# Shaping a nanobody against a LysM-like domain protein

How can a binder grip a surface that mixes greasy side chains with charged ones? Hydrophobic patches call for a close fit, while charged groups and exposed backbone need partners to replace the water they lose. A 125-residue nanobody faces this problem on the strands and loops of a LysM-like peptidoglycan-binding domain-containing protein from Gammaproteobacteria.

Target: HFSSVVDTPKVSPSETTQGNWQSYQVQTGKTLAQLFRDNNLPVNDVFAMAQVEGSDKPLSNLKAGQEVKIMLDAQGAVTALAIETPENTEVLFSRQNDGSYRREH

Starting nanobody: DVQLVESGGGLVQPGGSLRLSCAASGRTFFPLPMGWFRQAPGKAREFVVAISLLGKTNDAVSLEGRFTISRDNAKNTVYLQINSLRPEDTAVYYCASSNFLDRRRLSLEDFYDYWGQGTLVTVSS

Backbone model:
């Protein structure tokens, strides 16, 4: 289903793929940083998310086969990262305007 | 704040199909968990189906898979496909959304923070 009417906000030069997640799977023995590197994603975003990861360390405890969802804007910049924990809680990190991250839950 | 607007309700024949839409507006940074509930005359509102932030779906077992949720994240819109309609499906259908990300709670009415006004589906007897 496609929208036949595009109202404001209009398509902008920096259009993002809002709401579109790219899915990646964690490979055996690979860290999140290696996943980013292997997929030509900026590793610095991994370090920025680690600053706000929290004590449960969901990014450091990724397991092989676990799905990592990453949202990219039109320039290829990471805007969000999400994973599902084994307890079926979704963990979301969002990039702020200054390039830092916030863990949403 | 998030505003939710349902549409697509109406009168349908038993055995027919109907697709409801729920458009979210307001400032959101990401897709939110979304759910559909319904309330038949004289009954409590009940869970129908939901979709998590990441697209995982959860439906009420009693509805036997006749209700399917899908989402168009580019439009901030979710859809409820209702198949094999029965007279007992007559109800006001509500769309709801939540800021919380616990996928185990998608079926709980209290999980949801924002609610639409509802759209009436009437299945002729």
């Amino acid at each position: 289903h496609f929208s036949s009417v595009v109202d404001t906000p209009k398509v902008s030069p920096s259009e993002t793929t809002q709401g579109n997640w790219q899915s990646y799977q964690v490979q055996t023995g690979k860290t999140l940083a290696q996943l980013f590197r292997d997929n030509n994603l900026p590793v610095n975003d991994v370090f920025a998310m680690a600053q706000v990861e929290g004590s449960d360390k969901p990014l450091s405890n990724l397991k092989a086969g676990q799905e990592v969802k990453i949202m990219l804007d039109a320039q290829g910049a990471v805007t969000a990262l999400a994973i599902e924990t084994p307890e079926n809680t979704e963990v979301l990190f969002s990039r702020q305007n200054d390039g830092s991250y916030r863990r949403e839950h | 704040d998030v505003q939710l607007v349902e549409s697509g309700g109406g009168l349908v024949q038993p055995g027919g199909s109907l697709r409801l839409s729920c458009a979210a507006s307001g400032r959101t940074f990401f897709p939110l968990p979304m759910g559909w509930f319904r309330q038949a005359p004289g009954k409590a509102r009940e869970f129908v189906v939901a979709i998590s932030l990441l697209g995982k779906t959860n439906d009420a077992v009693s509805l036997e898979g006749r209700f399917t949720i899908s989402r168009d994240n580019a439009k901030n819109t979710v859809y409820l496909q209702i198949n094999s309609l029965r007279p007992e499906d007559t109800a006001v259908y509500y769309c709801a959304s939540s800021n919380f990300l616990d996928r185990r709670r998608l079926s709980l009415e209290d999980f949801y923070d924002y609610w639409g006004q509802g759209t009436l589906v009437t299945v002729s007897s």

Nothing here is measured in a laboratory: every structure is predicted, and every effect is judged from the computed interface. Numbering runs sequentially along each chain, without an antibody scheme. Each mutant is compared with the parent sequence, the best design so far, and all changes are in the binder.

## Mutant 1: p.Pro31Ser, p.Asp102Met, p.Arg104Thr

Problem: What follows from removing a CDR1 proline and two CDR3 charges?

Solution: The modelled interaction gets weaker, and no reliable pose emerges. Pro31 only grazes target Met71, and Asp102 and Arg104 brush target Asn88 and Thr89. Such light contacts do not explain the loss.

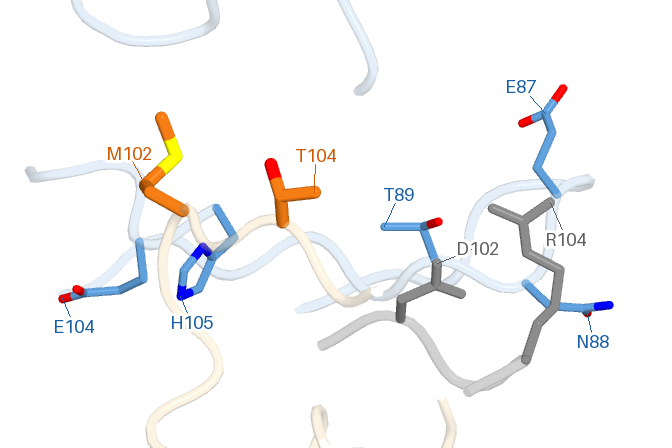
Changes p.Asp102Met and p.Arg104Thr, overlaid on the parent pose near target Glu87, Asn88 and Thr89, with old side chains gray, new ones orange and target residues blue. Each close-up shows one of several predicted models, with close polar atoms joined by dashes; the description keeps to bonds found in a majority of the models.

## Mutant 2: p.Lys56Gly, p.Arg104Ser, p.Ser107Pro

Problem: How does the binder fare with two fewer positive charges and a CDR3 proline?

Solution: This mutant is expected to reduce affinity, and its placement is uncertain. Lys56 and Arg104 skim acidic target residues, including Glu84 and Glu87, while Ser107 has no lasting contact. Lost attraction or altered loop shape could be responsible.

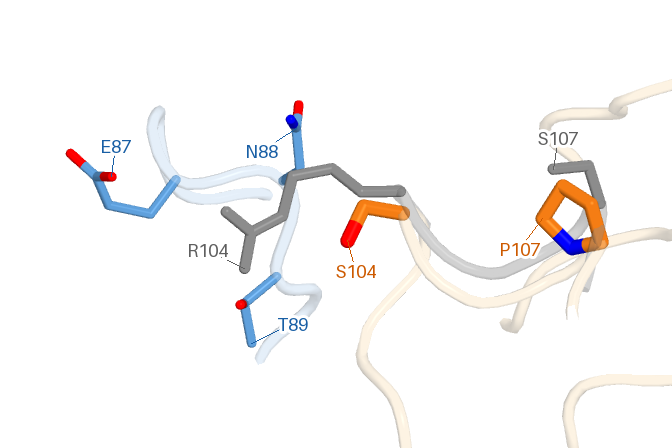
Changes p.Arg104Ser and p.Ser107Pro, with target Glu87, Asn88 and Thr89.

## Mutant 3: p.Ser52Thr, p.Arg104Glu

Problem: What do an extra CDR2 methyl group and a CDR3 charge reversal do?

Solution: They are predicted to diminish binding, leaving no dependable pose. Ser52 hydrogen-bonds to target Glu90, and threonine's branch may crowd that bond. The new glutamate may also repel target Glu87.

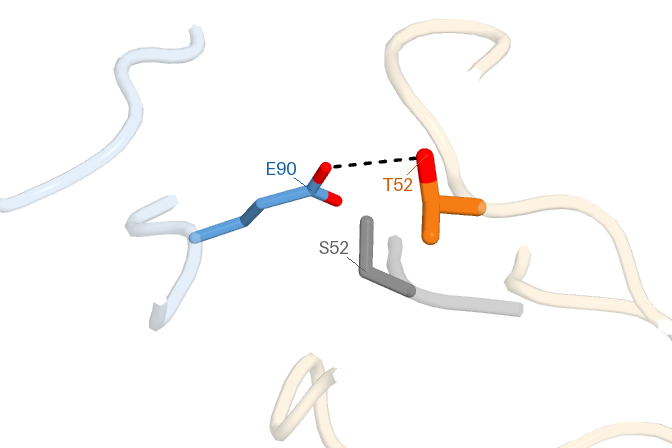
Change p.Ser52Thr, with target Glu90.

## Mutant 4: p.Phe30His, p.Leu53Asn

Problem: What happens when two hydrophobic residues in CDR1 and CDR2 turn polar?

Solution: The modelled interaction weakens, and the complex is not placed with confidence. Phe30 rests on target Leu92 and Ser94, and Leu53 on target Trp21 and Leu92. Polar groups probably suit this greasy patch poorly.

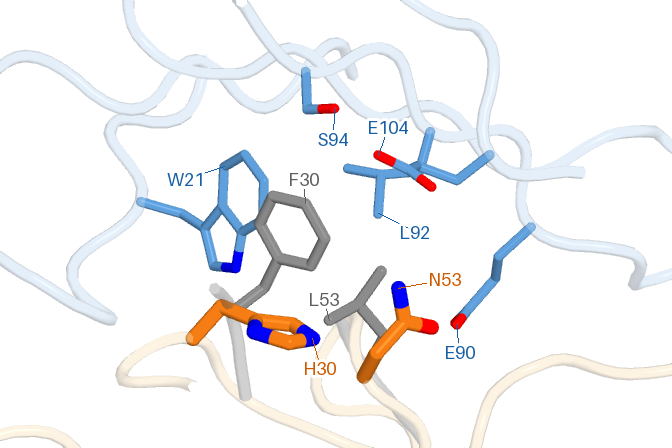
Changes p.Phe30His and p.Leu53Asn, overlaid on the parent pose near target Trp21, Leu92 and Ser94.

## Mutant 5: p.Phe30Leu, p.Leu54Tyr

Problem: What if CDR1 loses an aromatic ring and CDR2 gains one?

Solution: The exchange is expected to reduce affinity, with no settled pose. Leu54 nestles against target Lys69, Ala82, Ile83 and Glu90, where tyrosine may be too large. Leucine at 30 may also cover target Leu92 less well.

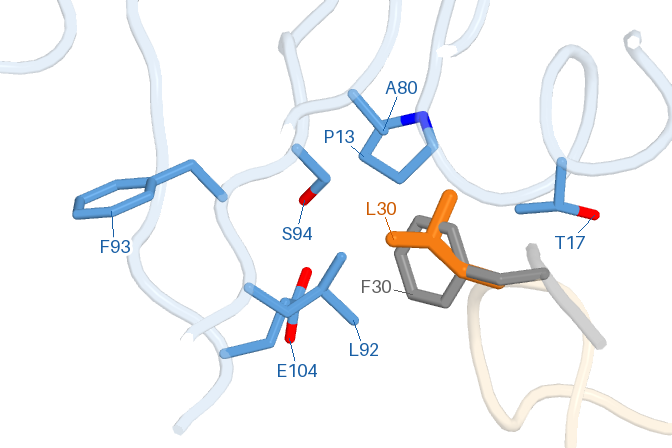
Change p.Phe30Leu, with target Ala80, Leu92, Ser94 and Glu104.

## Mutant 6: p.Ser52His, p.Leu54Phe

Problem: What is the effect of two rings in CDR2?

Solution: The modelled interaction gets weaker, and no convincing pose is found. Both original residues touch target Glu90, so either ring could disturb the fit around it.

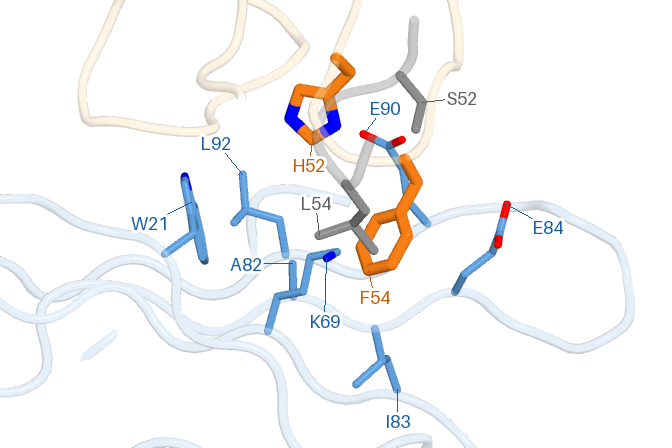
Changes p.Ser52His and p.Leu54Phe, with target Lys69, Ala82 and Glu90.

## Mutant 7: p.Leu53Ala, p.Ser107Gly

Problem: What comes of trimming one side chain each in CDR2 and CDR3?

Solution: The pair is predicted to boost binding and becomes the parent sequence. Ala53 trades leucine's packing and backbone bond to target Glu90 for a backbone hydrogen bond to target Trp21. Binder Arg103 gains a bond to the target's Asn88 backbone, while binder Leu101 leaves Glu90. Less bulk may let CDR2 reseat, although Gly107, still without steady contact, could contribute.

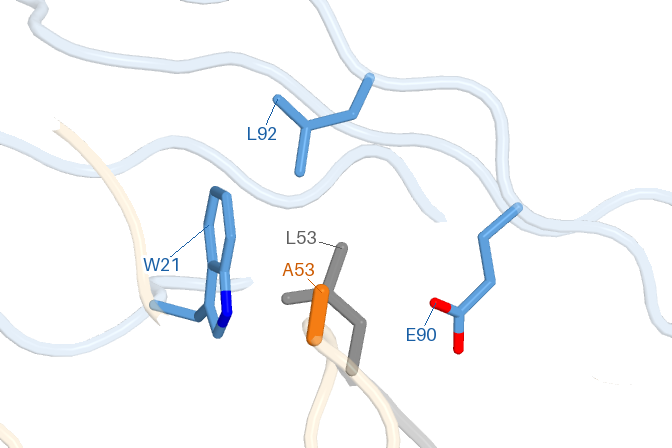
Change p.Leu53Ala, with target Trp21, Glu90 and Leu92.

## Mutant 8: p.Leu54Phe, p.Arg104Asp

Problem: How does the new parent respond to a CDR2 ring and a CDR3 acid?

Solution: Affinity is expected to fall sharply, and the pose becomes unreliable. Arg104 has no steady contact here, whereas Leu54 lies against target Ala82 and Glu90 and bonds through its backbone to target Lys69. That makes phenylalanine the likelier cause.

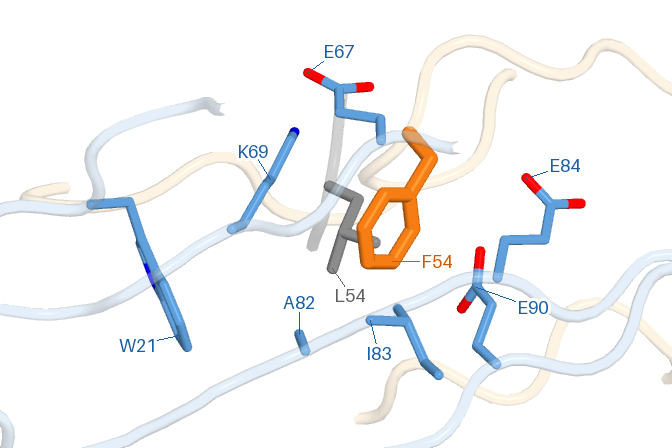
Change p.Leu54Phe, with target Lys69, Ala82 and Glu90.

## Mutant 9: p.Arg27His, p.Lys56Arg, p.Phe100Leu

Problem: What does one change in each CDR do?

Solution: The modelled interaction gets stronger, and all three are carried forward. Arg56 keeps lysine's salt bridge to target Glu84, adds packing there and avoids the close approach to positively charged target Lys69. His27 and binder Pro31 now meet target Gln18, while Leu100 loosens the contact with target His105. The credit cannot be divided.

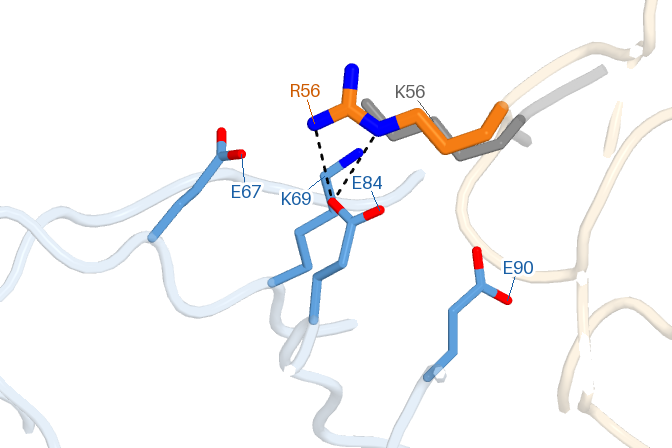
Change p.Lys56Arg, with target Lys69, Glu84 and Glu90.

## Mutant 10: p.Ser52Pro, p.Arg104Val

Problem: What if two polar residues in CDR2 and CDR3 become nonpolar?

Solution: This is predicted to diminish binding greatly, with no trustworthy pose. Proline lacks the hydroxyl that Ser52 offers target Glu90 and restricts the backbone. Arg104 has only glancing contacts to lose.

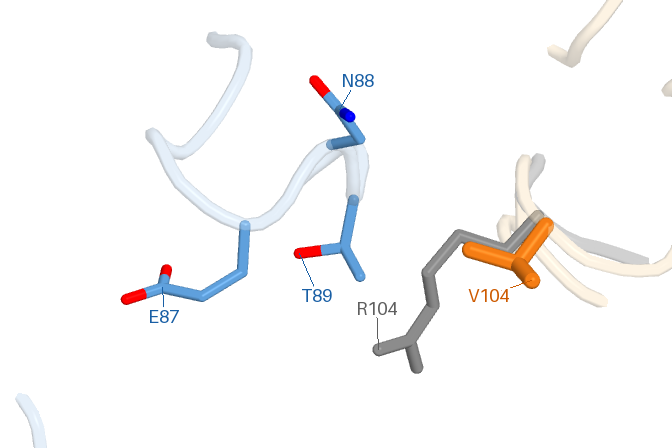
Change p.Arg104Val, overlaid on the parent pose near target Glu87, Asn88 and Thr89.

## Mutant 11: p.Phe30Leu, p.Leu101Ala, p.Arg103Gly

Problem: How do three smaller residues in CDR1 and CDR3 fare?

Solution: The modelled interaction gets much weaker, and the pose is unresolved. Phe30 and Leu101 both cover target Leu92 and Glu104, while Arg103 forms a salt bridge with target Glu84 and hydrogen bonds with target Asn88. Packing and charge pairing probably suffer together.

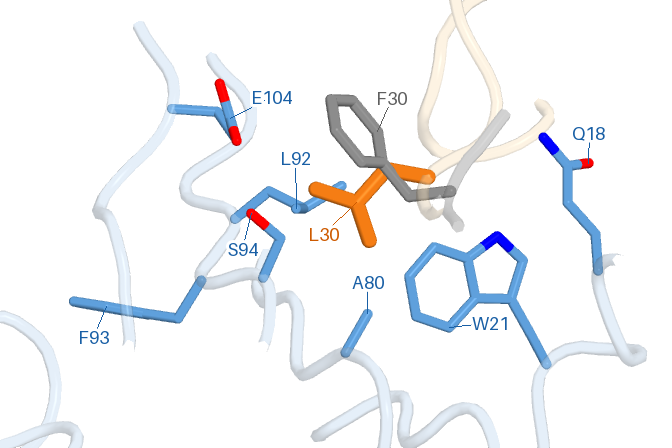
Change p.Phe30Leu, overlaid on the parent pose near target Leu92, Ser94 and Glu104.

## Mutant 12: p.Arg103Lys, p.Arg104Glu

Problem: What happens when neighbouring CDR3 arginines become lysine and glutamate?

Solution: The changes are expected to reduce affinity greatly. Lys103 retains the salt bridge to target Glu84 but loses both hydrogen bonds to target Asn88. The new glutamate merely grazes Asn88 and brings negative charge to an acidic region. Either could matter.

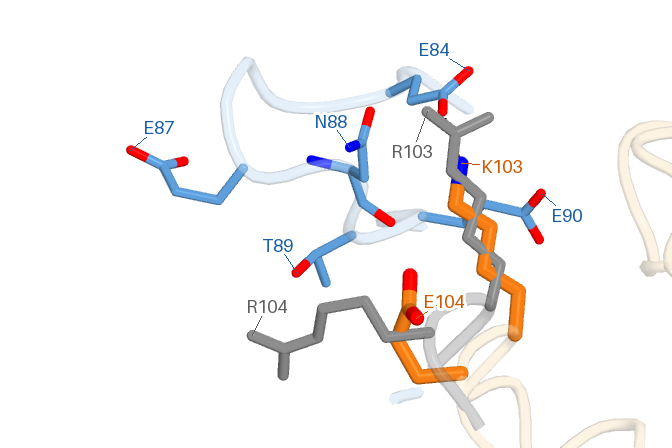
Changes p.Arg103Lys and p.Arg104Glu, with target Glu84, Glu87 and Asn88.

## Mutant 13: p.Ser52Thr, p.Leu54Asn

Problem: What do a branched alcohol and an amide do in CDR2?

Solution: Binding is predicted to diminish steeply, with no firm placement. Asparagine resembles leucine in size but is polar, a likely mismatch for target Ala82. Threonine may again disturb the bond to target Glu90.

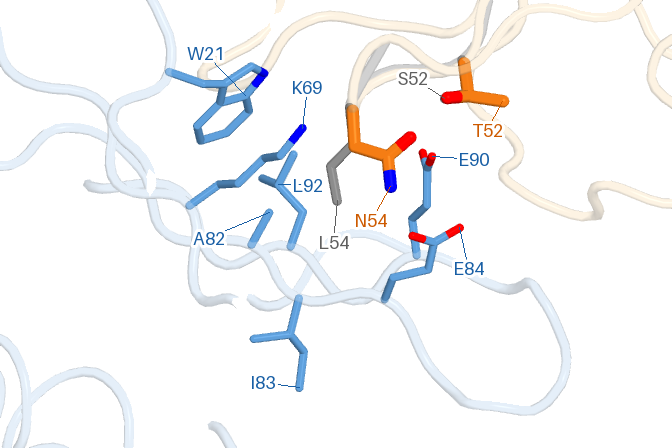
Changes p.Ser52Thr and p.Leu54Asn, overlaid on the parent pose near target Lys69, Ala82 and Glu90.

## Mutant 14: p.Leu54Phe, p.Arg104Gln

Problem: What if the CDR2 phenylalanine comes with a neutral CDR3 amide?

Solution: The modelled interaction gets far weaker, again without a credible pose. Phe54 has now accompanied three different changes, always with a loss, suggesting that a ring fits poorly against target Lys69, Ala82 and Glu90.

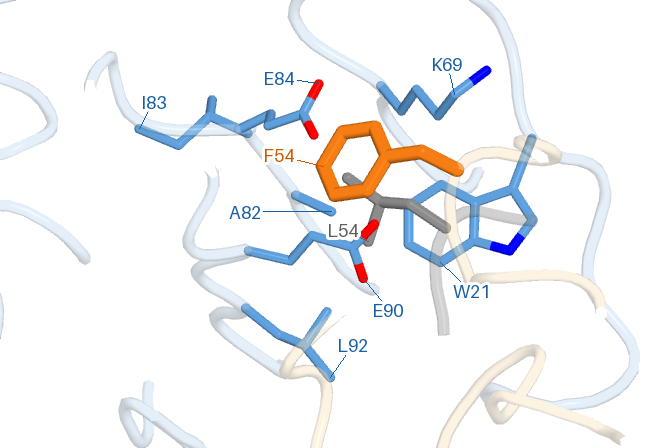
Change p.Leu54Phe, with target Lys69, Ala82 and Glu90.

## Mutant 15: p.Phe29Asp, p.Leu32Arg

Problem: What follows when two hydrophobic CDR1 residues become charged?

Solution: This mutant is expected to enhance affinity and becomes the parent sequence. The contacts hardly explain why. Asp29 gives up packing on target Thr79 and sits near like-charged target Glu104, and position 32 still has no lasting partner. Binder His27 does gain a backbone hydrogen bond to target Gln18.

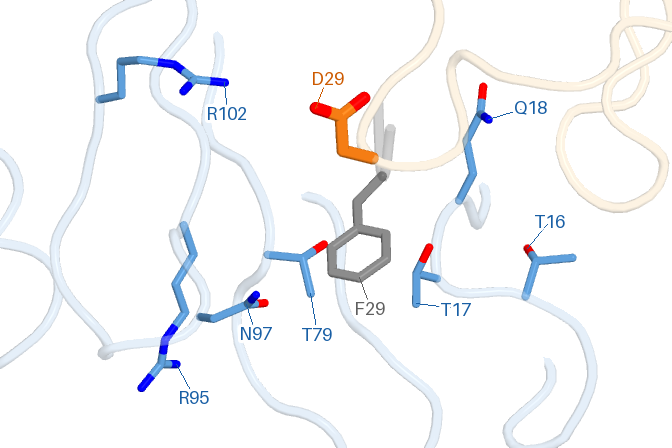
Change p.Phe29Asp, with target Gln18, Thr79 and Arg102.

## Mutant 16: p.Phe30Ile, p.Pro31Ala

Problem: How do two smaller nonpolar residues behave in CDR1?

Solution: They are predicted to diminish binding severely, and no clear pose remains. Phe30 spans target Leu92, Ser94 and Glu104, and Pro31 lies on target Gln18, Trp21 and Met71. The replacements probably cover less surface and relax the loop.

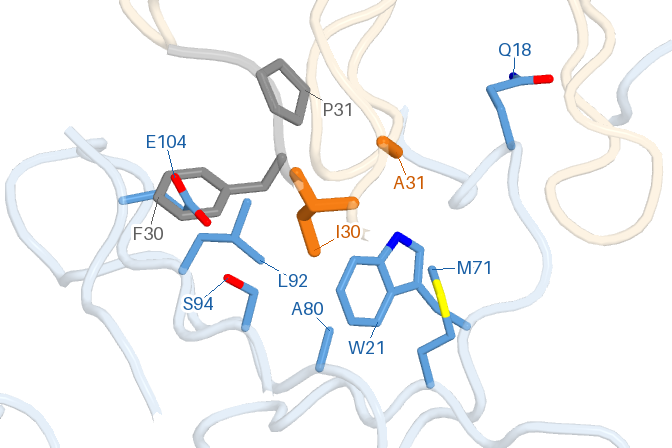
Changes p.Phe30Ile and p.Pro31Ala, with target Trp21, Met71 and Leu92.

## Mutant 17: p.Leu101Ile, p.Arg104Gln

Problem: What do a leucine isomer and a neutral amide do in CDR3?

Solution: The modelled interaction gets stronger, and both changes join the parent sequence. Ile101 adds packing on target Leu92 while keeping its contacts with target Glu104 and His105. Gln104 hydrogen-bonds to the backbone of target Asn88, where arginine reached that of Glu87. Binder Leu100 settles onto His105, though several contacts with target Gln18 disappear. Glutamine's acceptance here further implicates Phe54 in mutant 14.

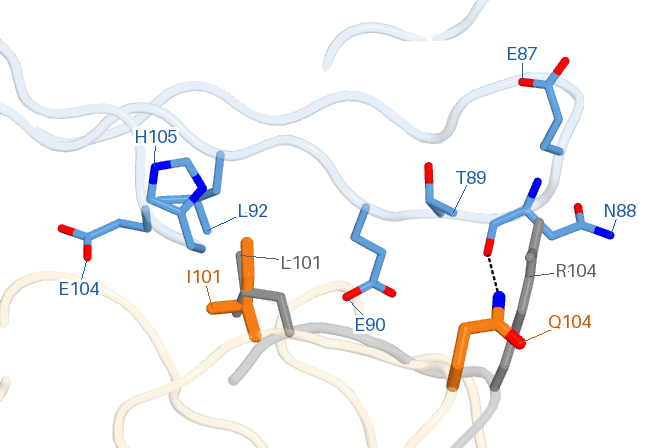
Changes p.Leu101Ile and p.Arg104Gln, with target Asn88, Leu92 and His105.

## Mutant 18: p.Ala53Leu, p.Ile101Leu

Problem: What happens when both original leucines return?

Solution: The reversion is expected to reduce affinity, and the pose shifts. Leu53 adds contacts with target Trp21, Glu90 and Leu92, but binder Leu54 loses its backbone bond to target Lys69 and binder Leu100 slips off target His105. Position 101 keeps its partners, so bulk at 53 is the likelier cause.

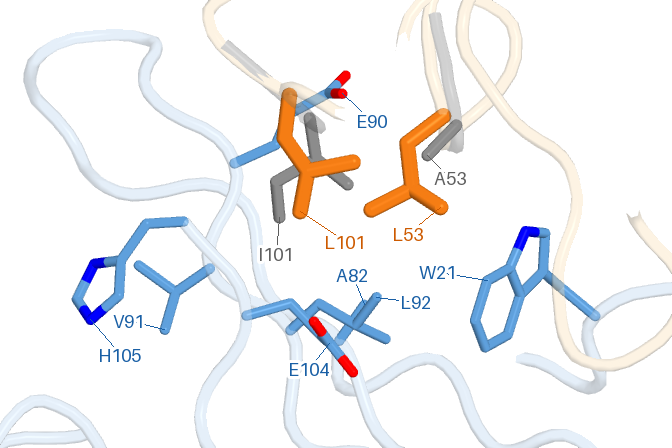
Changes p.Ala53Leu and p.Ile101Leu, with target Trp21, Leu92 and His105.

## Mutant 19: p.Ser52His, p.Arg56Tyr

Problem: What is the effect of two polar rings in CDR2?

Solution: The modelled interaction gets much weaker, with no dependable pose. Tyrosine cannot reproduce Arg56's salt bridge to target Glu84, and histidine may be too bulky to replace Ser52 at target Glu90.

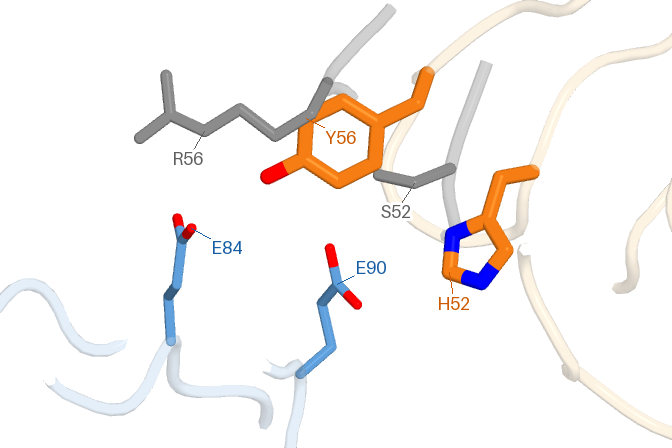
Changes p.Ser52His and p.Arg56Tyr, with target Glu84 and Glu90.

## The best design

Mutant 17, which inherits the changes of mutants 7, 9 and 15, is best overall. It has a confidently modelled interface and is predicted to bind far better than the starting nanobody.

Final nanobody: DVQLVESGGGLVQPGGSLRLSCAASGHTDFPRPMGWFRQAPGKAREFVVAISALGRTNDAVSLEGRFTISRDNAKNTVYLQINSLRPEDTAVYYCASSNLIDRQRLGLEDFYDYWGQGTLVTVSS

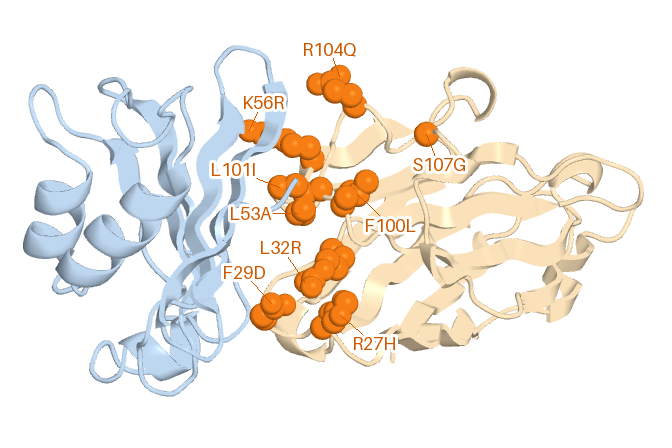
The final complex, with the target pale blue, the binder pale orange and side chains that differ from the start as orange spheres.

## What this target wants

Because the changes come in groups, preferences at single positions are inferences. The predictions favor hydrophobic cover with a particular shape: binder Phe30 and Ile101 on target Leu92, Pro31 on target Trp21 and Met71, and Leu54 on target Ala82 and Ile83. Backbone hydrogen bonds tie binder positions 53, 54 and 101 to target Trp21, Lys69 and His105, respectively, with a small alanine preferred at 53.

For the polar surface, they favor binder Ser52 at target Glu90, arginines at 56 and 103 paired with target Glu84, and Gln104 at the backbone of target Asn88.

The predictions argue against replacing binder Phe30, Ser52 or Arg103, placing a ring or an amide at 54, restoring bulk at 53, or putting an acid at 104.